# Nanobody design against an Amycolatopsis RNA polymerase sigma subunit

This site on the RNA polymerase sigma subunit of Amycolatopsis mixes exposed hydrophobic helix surfaces with charged side chains and open backbone groups. A binder has to cover the greasy parts without stranding the polar ones.

Target sequence, possibly a single domain: METAEKLCVHPSETCGAAVADAVAGDPAAIDRLIAAVRPSVVRYCRARIGKHGDGFGPADEVAQEVCISVLTALPTRRDDGSFRAFVYEIAHQRVGEAVGAGDGLGAFVRELPEIEREVVVLRVAVGLSAEQTAEAMGSTLSAVRQIQHRAMKHLRG

Starting nanobody (VHH): QVQLQESGGGLVQAGGSLRLSCAASGRIGSIWVMGWFRQAPGKEREFVAAINWSSGRTNYADSVKGRFTISRDNAKNTVYLQMNSLKPEDTAVYYCAAVDLAAPGLEWHYWGQGTQVTVSS

Predicted complex (target, then binder):
């Protein structure tokens, strides 16, 4: 409940109420919702897009676009769906295919099959649990564990 | 938690060679990638080379391909940067860095203090 992830993971506790208040235009609810999603979205975008030129400018611009898109799409979101999956789908769609070569890590990550790359990014770069990763990707805990195991073997060579 | 110590910098004539070393110590068991960056005066820090610690797979910036070779010695927990055919443009402070899969983020978590390389014409 103290972390942004807890606020977003448990719709029955806080995210549901915050979403409804944000849809109604409550500035405090909007601020809380963005504060809850922004750190994860920024980490995801930076991991997928990388540094370009002066730093993370392009990745952070995409992250800002994702946060705006989350707010814009809230009124049409199904109440019975995972908010984490909703945010992840928007972020995944907004990120371009260009995971840059700016800091040299992208080359190693791009060698992974897409599903392994996404699991590694969510588990390692964003810091989601295996359960949270399964929720975000619409998968199962068992599948996430298997995919992560394969991905880590591939990353280590 | 992980400490990186560079050595081997110095003054060298254009066309010459130099080998940098970076020794890692501390909790290194989860280190995934080690690498080198450089920063010339008035410029942004830029990527030079990286090596996957376990596999030995490498990645290089285009500006150094064919001239620089990154390698590792797992027994000494050390990464090397062999720099050949040096140019004045290679003059910079060279930093060792490491990525730890146990730490949050896919990013360069640990950095050394830097070692100066100066290539004179």
């Amino acid at each position: 409940m103290e972390t942004a992830e807890k606020l977003c993971v448990h719709p029955s506790e806080t995210c549901g109420a915050a979403v409804a208040d944000a849809v109604a235009g409550d500035p405090a609810a909007i601020d809380r919702l963005i504060a809850a999603v922004r750190p994860s979205v920024v980490r995801y975008c930076r991991a997928r897009i990388g540094k370009h030129g002066d730093g993370f400018g392009p990745a952070d611009e995409v992250a800002q676009e994702v946060c705006i898109s989350v707010l814009t799409a809230l009124p049409t979101r199904r109440d019975d769906g995972s908010f984490r999956a909703f945010v992840y789908e928007i972020a995944h769609q907004r990120v371009g295919e260009a995971v840059g070569a700016g800091d040299g890590l992208g080359a190693f990550v791009r060698e992974l099959p897409e599903i392994e790359r996404e699991v590694v990014v969510l588990r390692v770069a964003v810091g989601l649990s295996a359960e949270q990763t399964a929720e975000a990707m619409g998968s199962t805990l068992s599948a996430v564990r298997q995919i992560q195991h394969r991905a880590m073997k591939h990353l280590r060579g | 938690q992980v400490q990186l110590q560079e050595s081997g910098g110095g003054l060298v004539q254009a066309g010459g060679s130099l080998r940098l070393s970076c020794a890692a110590s501390g909790r290194i068991g989860s280190i995934w990638v080690m690498g080198w960056f450089r920063q010339a005066p008035g410029k942004e820090r830029e990527f030079v080379a990286a090596i996957n610690w376990s596999s030995g797979r490498t990645n290089y910036a285009d500006s150094v391909k064919g001239r620089f070779t990154i390698s590792r010695d797992n027994a000494k927990n050390t990464v090397y940067l062999q720099m050949n055919s040096l140019k004045p443009e290679d003059t910079a402070v060279y930093y060792c860095a490491a990525v730890d899969l146990a730490a949050p983020g896919l990013e360069w978590h640990y950095w050394g203090q830097g070692t100066q390389v100066t290539v004179s014409s």

Numbering is sequential along each chain, not by an antibody scheme. All structures and effects on binding are computed, reflecting a prediction model's judgment of the interface rather than measurement. Each variant is compared with the parent sequence, the best design so far.

## 1. I to T at position 31

This CDR1 variant ranks lower than the starting design. The binder's I31 has no steady target contact, and the threonine variant cannot be placed reliably, so contacts do not explain the drop.

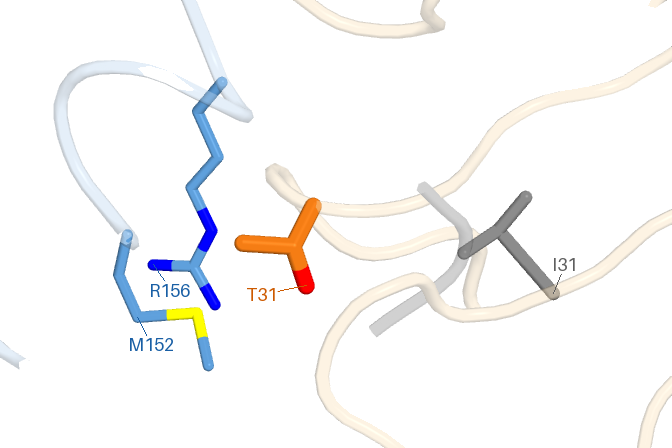
Position 31, I (old, gray) to T (new, orange), near target M152 and R156 (blue), with the variant laid onto the parent's pose. Dashes in these pictures mark polar contacts in a single prediction; only those that persist from model to model count as bonds in the text.

## 2. V to G at position 33

The change is predicted to weaken binding. In CDR1, V33 rests against target L105 and F108, whereas the glycine variant has no dependable pose. Removing the side chain probably leaves this hydrophobic patch partly uncovered.

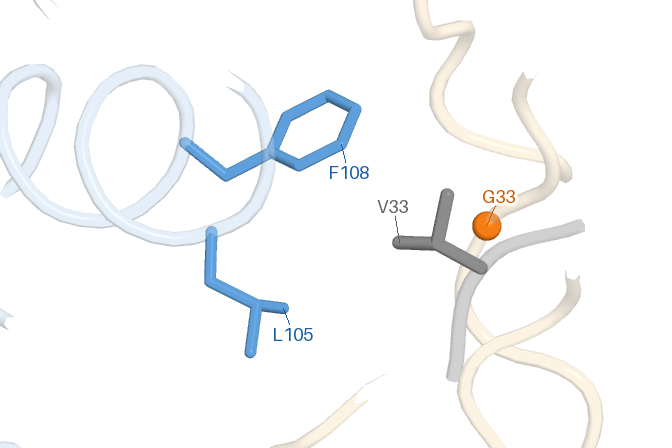
V to G at position 33, with target L105 and F108.

## 3. S to G at position 55

This variant comes out far ahead in the prediction and becomes the parent sequence. In CDR2, S55 forms a backbone-to-backbone hydrogen bond with target R156, while G55 makes no lasting contact. Instead, the backbones of binder G29 and I31 now bond to R156, and binder W32 reaches target L105 while losing its bond to the L155 backbone. Glycine's flexibility may let the loops settle differently around R156.

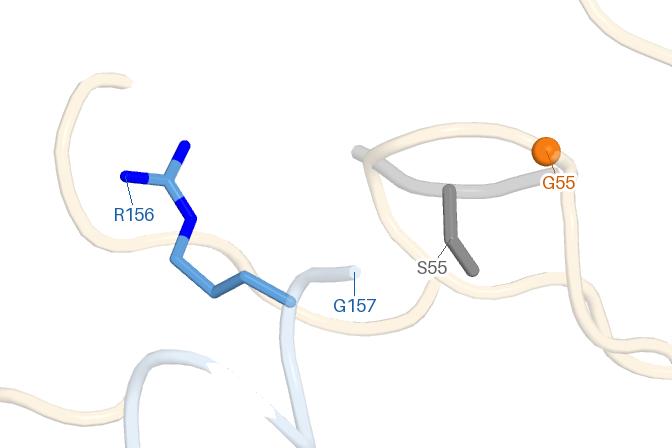
S to G at position 55, with target R156 and G157.

## 4. I to H at position 31

Histidine ranks lower. It touches target M152, and binder S30 meets target R156, but the backbone bonds from positions 29 and 31 to R156 disappear. Binder W32 also leaves target L105 and F108. As threonine also fell behind, isoleucine may help shape CDR1.

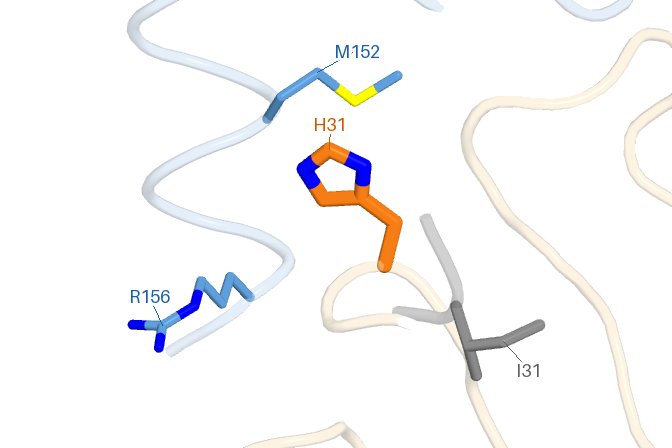
I to H at position 31, with target M152 and R156.

## 5. N to Y at position 52

The variant is predicted to bind far more weakly. N52 in CDR2 lies against target F108 and hydrogen-bonds to the backbone of L155 and R156. Tyrosine yields no trustworthy pose, and its ring is probably too large for this spot.

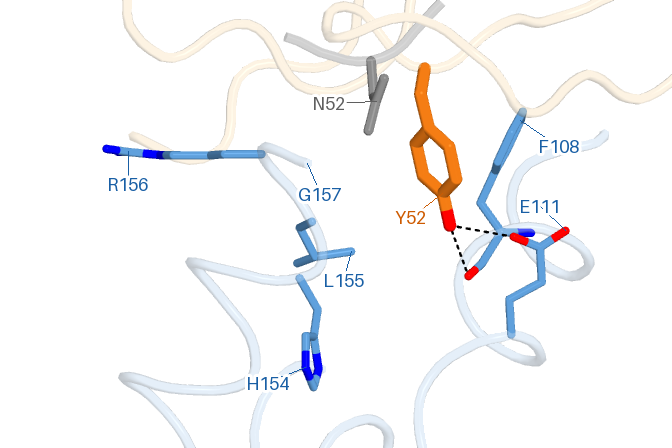
N to Y at position 52, with target F108, E111 and H154 through G157.

## 6. N to D at position 59 and L to E at position 106

The pair comes out far behind in the prediction, with no reliable placement. In the parent, N59 bonds to the backbone of target G104 and touches F108, while L106 in CDR3 covers target V120, V121, V124 and A125. Burying carboxylates against such nonpolar surfaces is likely costly, though the two effects cannot be separated.

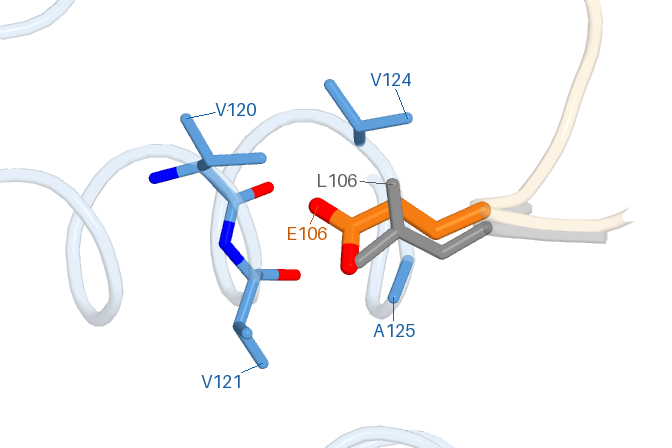
L to E at position 106, laid onto the parent's pose, with target V120, V121, V124 and A125.

## 7. A to I at position 50

This CDR2 change ranks lower. Alanine touches target F108 and isoleucine reaches L105 as well, but binder N59 loses its own contact with F108. The extra bulk seems to crowd out a neighbor.

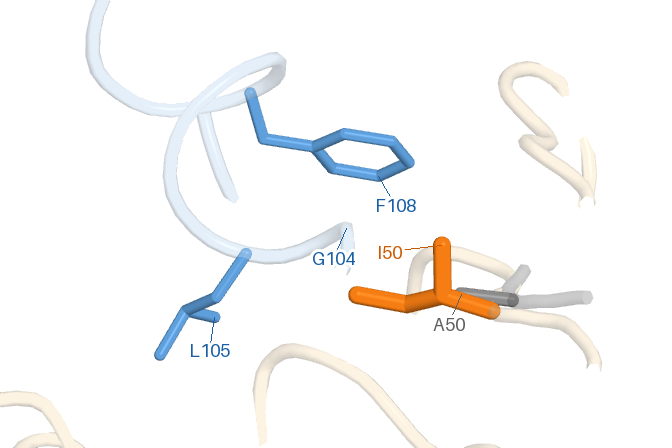
A to I at position 50, with target G104, L105 and F108.

## 8. W to V at position 32

Valine is predicted to bind more tightly and is carried forward. Tryptophan spans target L105, F108, L155 and R156, while valine keeps only L155 and R156. Binder N52 gives up its bond to the L155 backbone but leans on R156, binder S54 bonds to the R156 backbone, and binder L101 reaches target V124. A smaller side chain may let the surrounding loops close in.

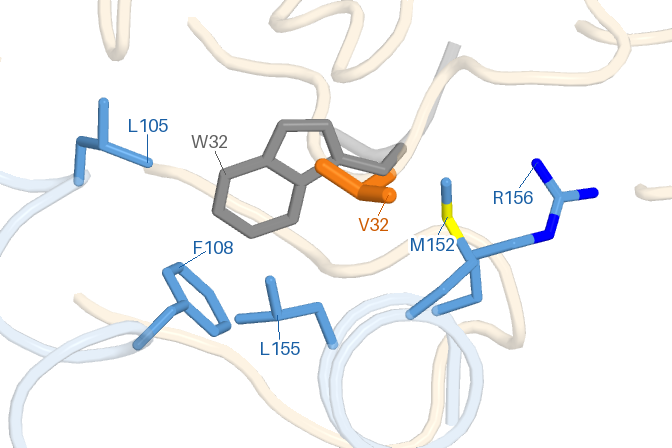
W to V at position 32, with target L105, F108, M152, L155 and R156.

## 9. S to I at position 30

The variant falls behind in the prediction. S30 in CDR1 only grazes target R156, and isoleucine finds no steady partner. Binder N52 switches its hydrogen bond from the backbone of target R156 to that of L155. These small differences do not clearly explain the result.

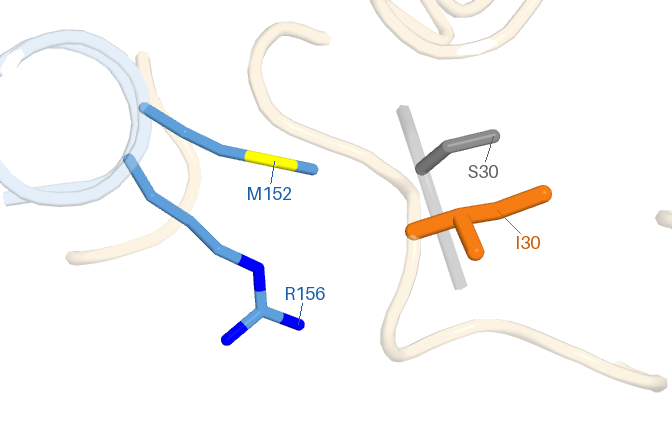
S to I at position 30, with target M152 and R156.

## 10. W to L at position 108

Leucine ranks lower. The binder's W108 in CDR3 sits on target L105, whereas leucine meets target R123 and V124 in a shifted pose. Other contacts form, but binder W53 loses its backbone bond with target R156 and binder L101 leaves V124. The large indole ring may hold the nanobody in register.

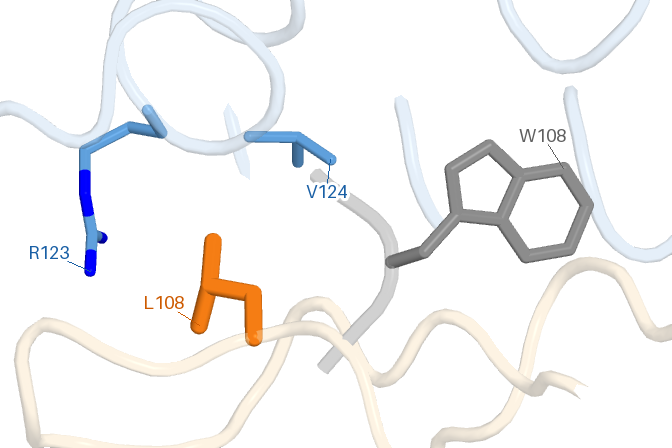
W to L at position 108, with target R123 and V124 and the old binder laid onto the new pose.

## 11. T to D at position 58 and N to V at position 59

Together these CDR2 changes rank higher, giving a new parent sequence. Position 58 has no steady contact before or after. V59 stays on target F108 but lacks asparagine's bond to the G104 backbone. Binder R57 now packs against target E111 and binder L101 against L155, while binder N52 and S54 lose hydrogen bonds to the R156 backbone. Valine plausibly suits the aromatic ring, but neither change is tested alone.

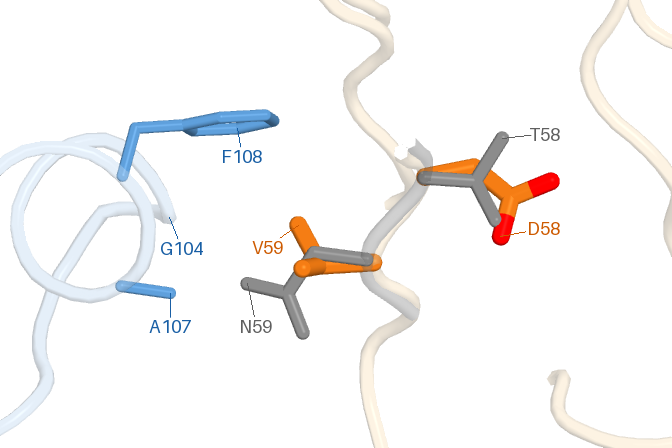
T to D at position 58 and N to V at position 59, with target G104, A107 and F108.

## 12. S to E at position 54

The prediction is about level, so the parent stays. Both residues touch target G157 and share a backbone-to-backbone bond with R156. Glutamate also lies against R156, without a salt bridge, and binder L101 loses target L155. This CDR2 position seems to work mainly through its backbone.

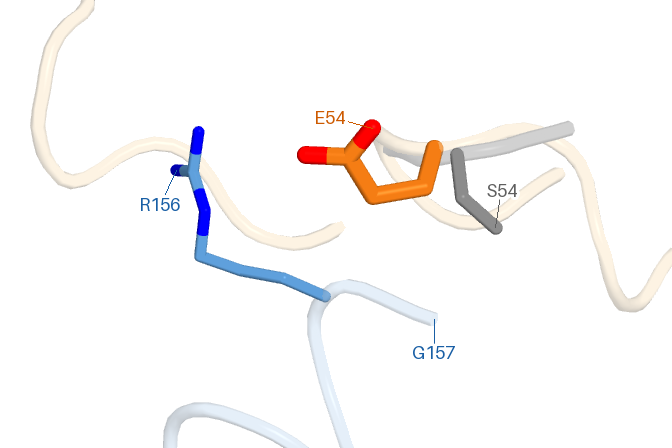
S to E at position 54, with target R156 and G157.

## 13. V to W at position 32

Restoring tryptophan is predicted to weaken binding greatly. The ring regains target L105 and F108, and binder L106 picks up V121. However, binder N52, L101 and L106 lose contact with target R156, V124 and L105, respectively. As in variant 8, tryptophan appears to touch more at its neighbors' expense.

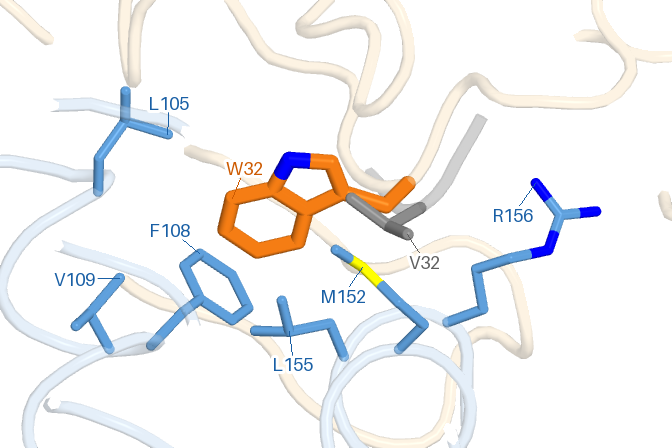
V to W at position 32, with target L105, F108, V109, M152, L155 and R156.

## 14. W to R at position 108

Arginine ranks far lower. The parent's tryptophan covers target L105 and hydrogen-bonds to D103, including its backbone. Arginine could in principle pair with that aspartate, yet no credible pose emerges. Taken with variant 10, this suggests a need for both a broad nonpolar face and a hydrogen-bond donor.

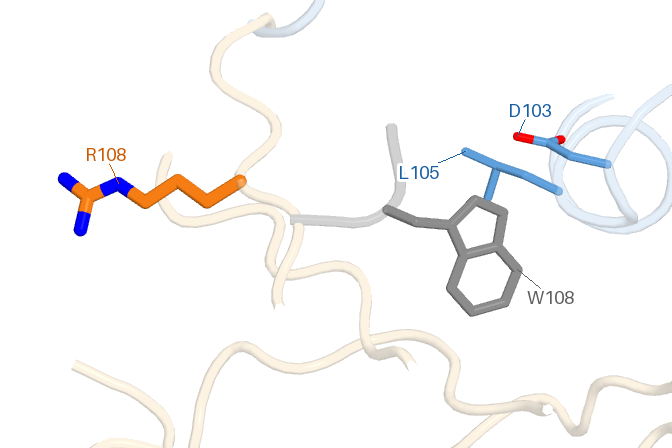
W to R at position 108, laid onto the parent's pose, with target D103 and L105.

## 15. G to Y at position 29 and L to Y at position 106

This variant lands far behind in the prediction and has no settled pose. In the parent, G29 bonds through its backbone to target R156, and L106 fits among target L105, V120, V124 and A125. Tyrosine could distort CDR1, overfill the hydrophobic patch, or both.

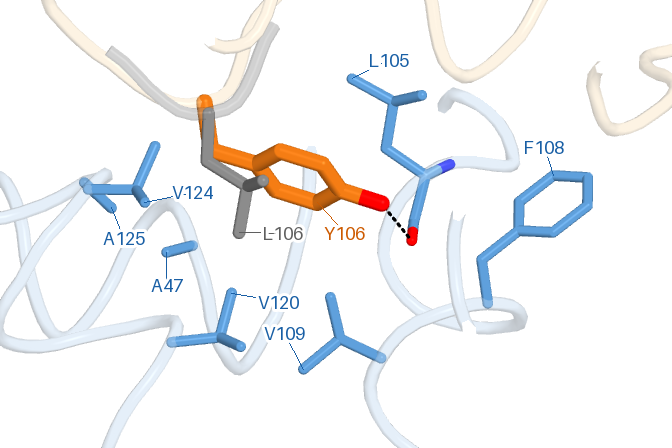
L to Y at position 106, with target A47, L105, F108, V109, V120, V124 and A125.

## 16. N to Y at position 52 and L to Y at position 101

Predicted binding is far weaker, and the placement is uncertain. The parent's N52 contacts target F108 and R156, while L101 in CDR3 covers target V124, M152 and L155. Tyrosine at 52 alone ranks far lower in variant 5, so this says little about position 101.

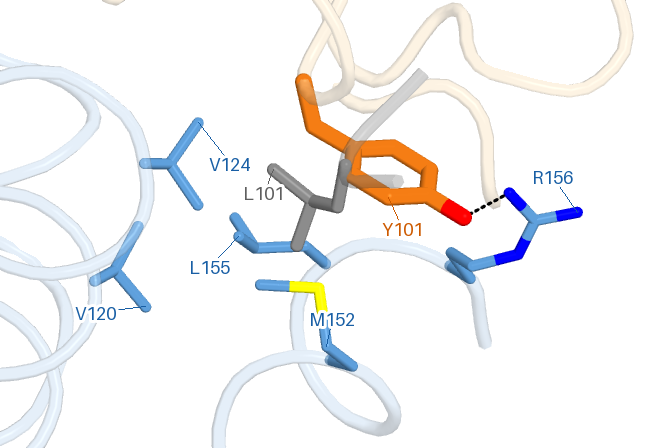
L to Y at position 101, with target V120, V124, M152, L155 and R156.

## The best design

Variant 11 is the best overall, carrying W to V at position 32, S to G at 55, T to D at 58 and N to V at 59. It ranks far higher than the start, and its predicted interface is moderately confident.

Final sequence: QVQLQESGGGLVQAGGSLRLSCAASGRIGSIVVMGWFRQAPGKEREFVAAINWSGGRDVYADSVKGRFTISRDNAKNTVYLQMNSLKPEDTAVYYCAAVDLAAPGLEWHYWGQGTQVTVSS

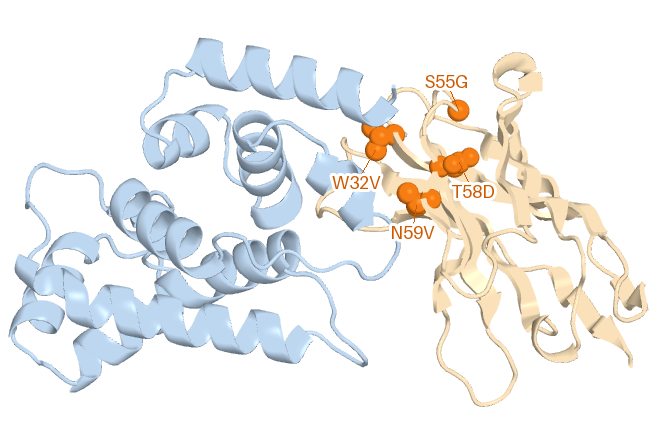
The final complex, with the target pale blue, the binder pale orange and side chains that differ from the start as orange spheres.

## What this target wants

The predictions favor compact binder side chains around target F108 and L155: valine at 32 and 33, alanine at 50 and asparagine at 52, with valine at 59 supported only as part of a pair. Binder L101 and L106 cover the hydrophobic surface around target V124, and binder W108 combines packing on target L105 with hydrogen bonds to D103.

Target R156 is held largely by binder backbone at 29, 31, 53 and 54, with glycine favored at 55 and isoleucine at 31. Binder R57 adds a salt bridge to target E111.

The predictions argue against added bulk at binder positions 32, 50 and 52, stripping the side chain from 33, and replacing W108 with leucine or arginine. Charge or an aromatic ring at 106 also looks unfavorable, though each appears only alongside another change.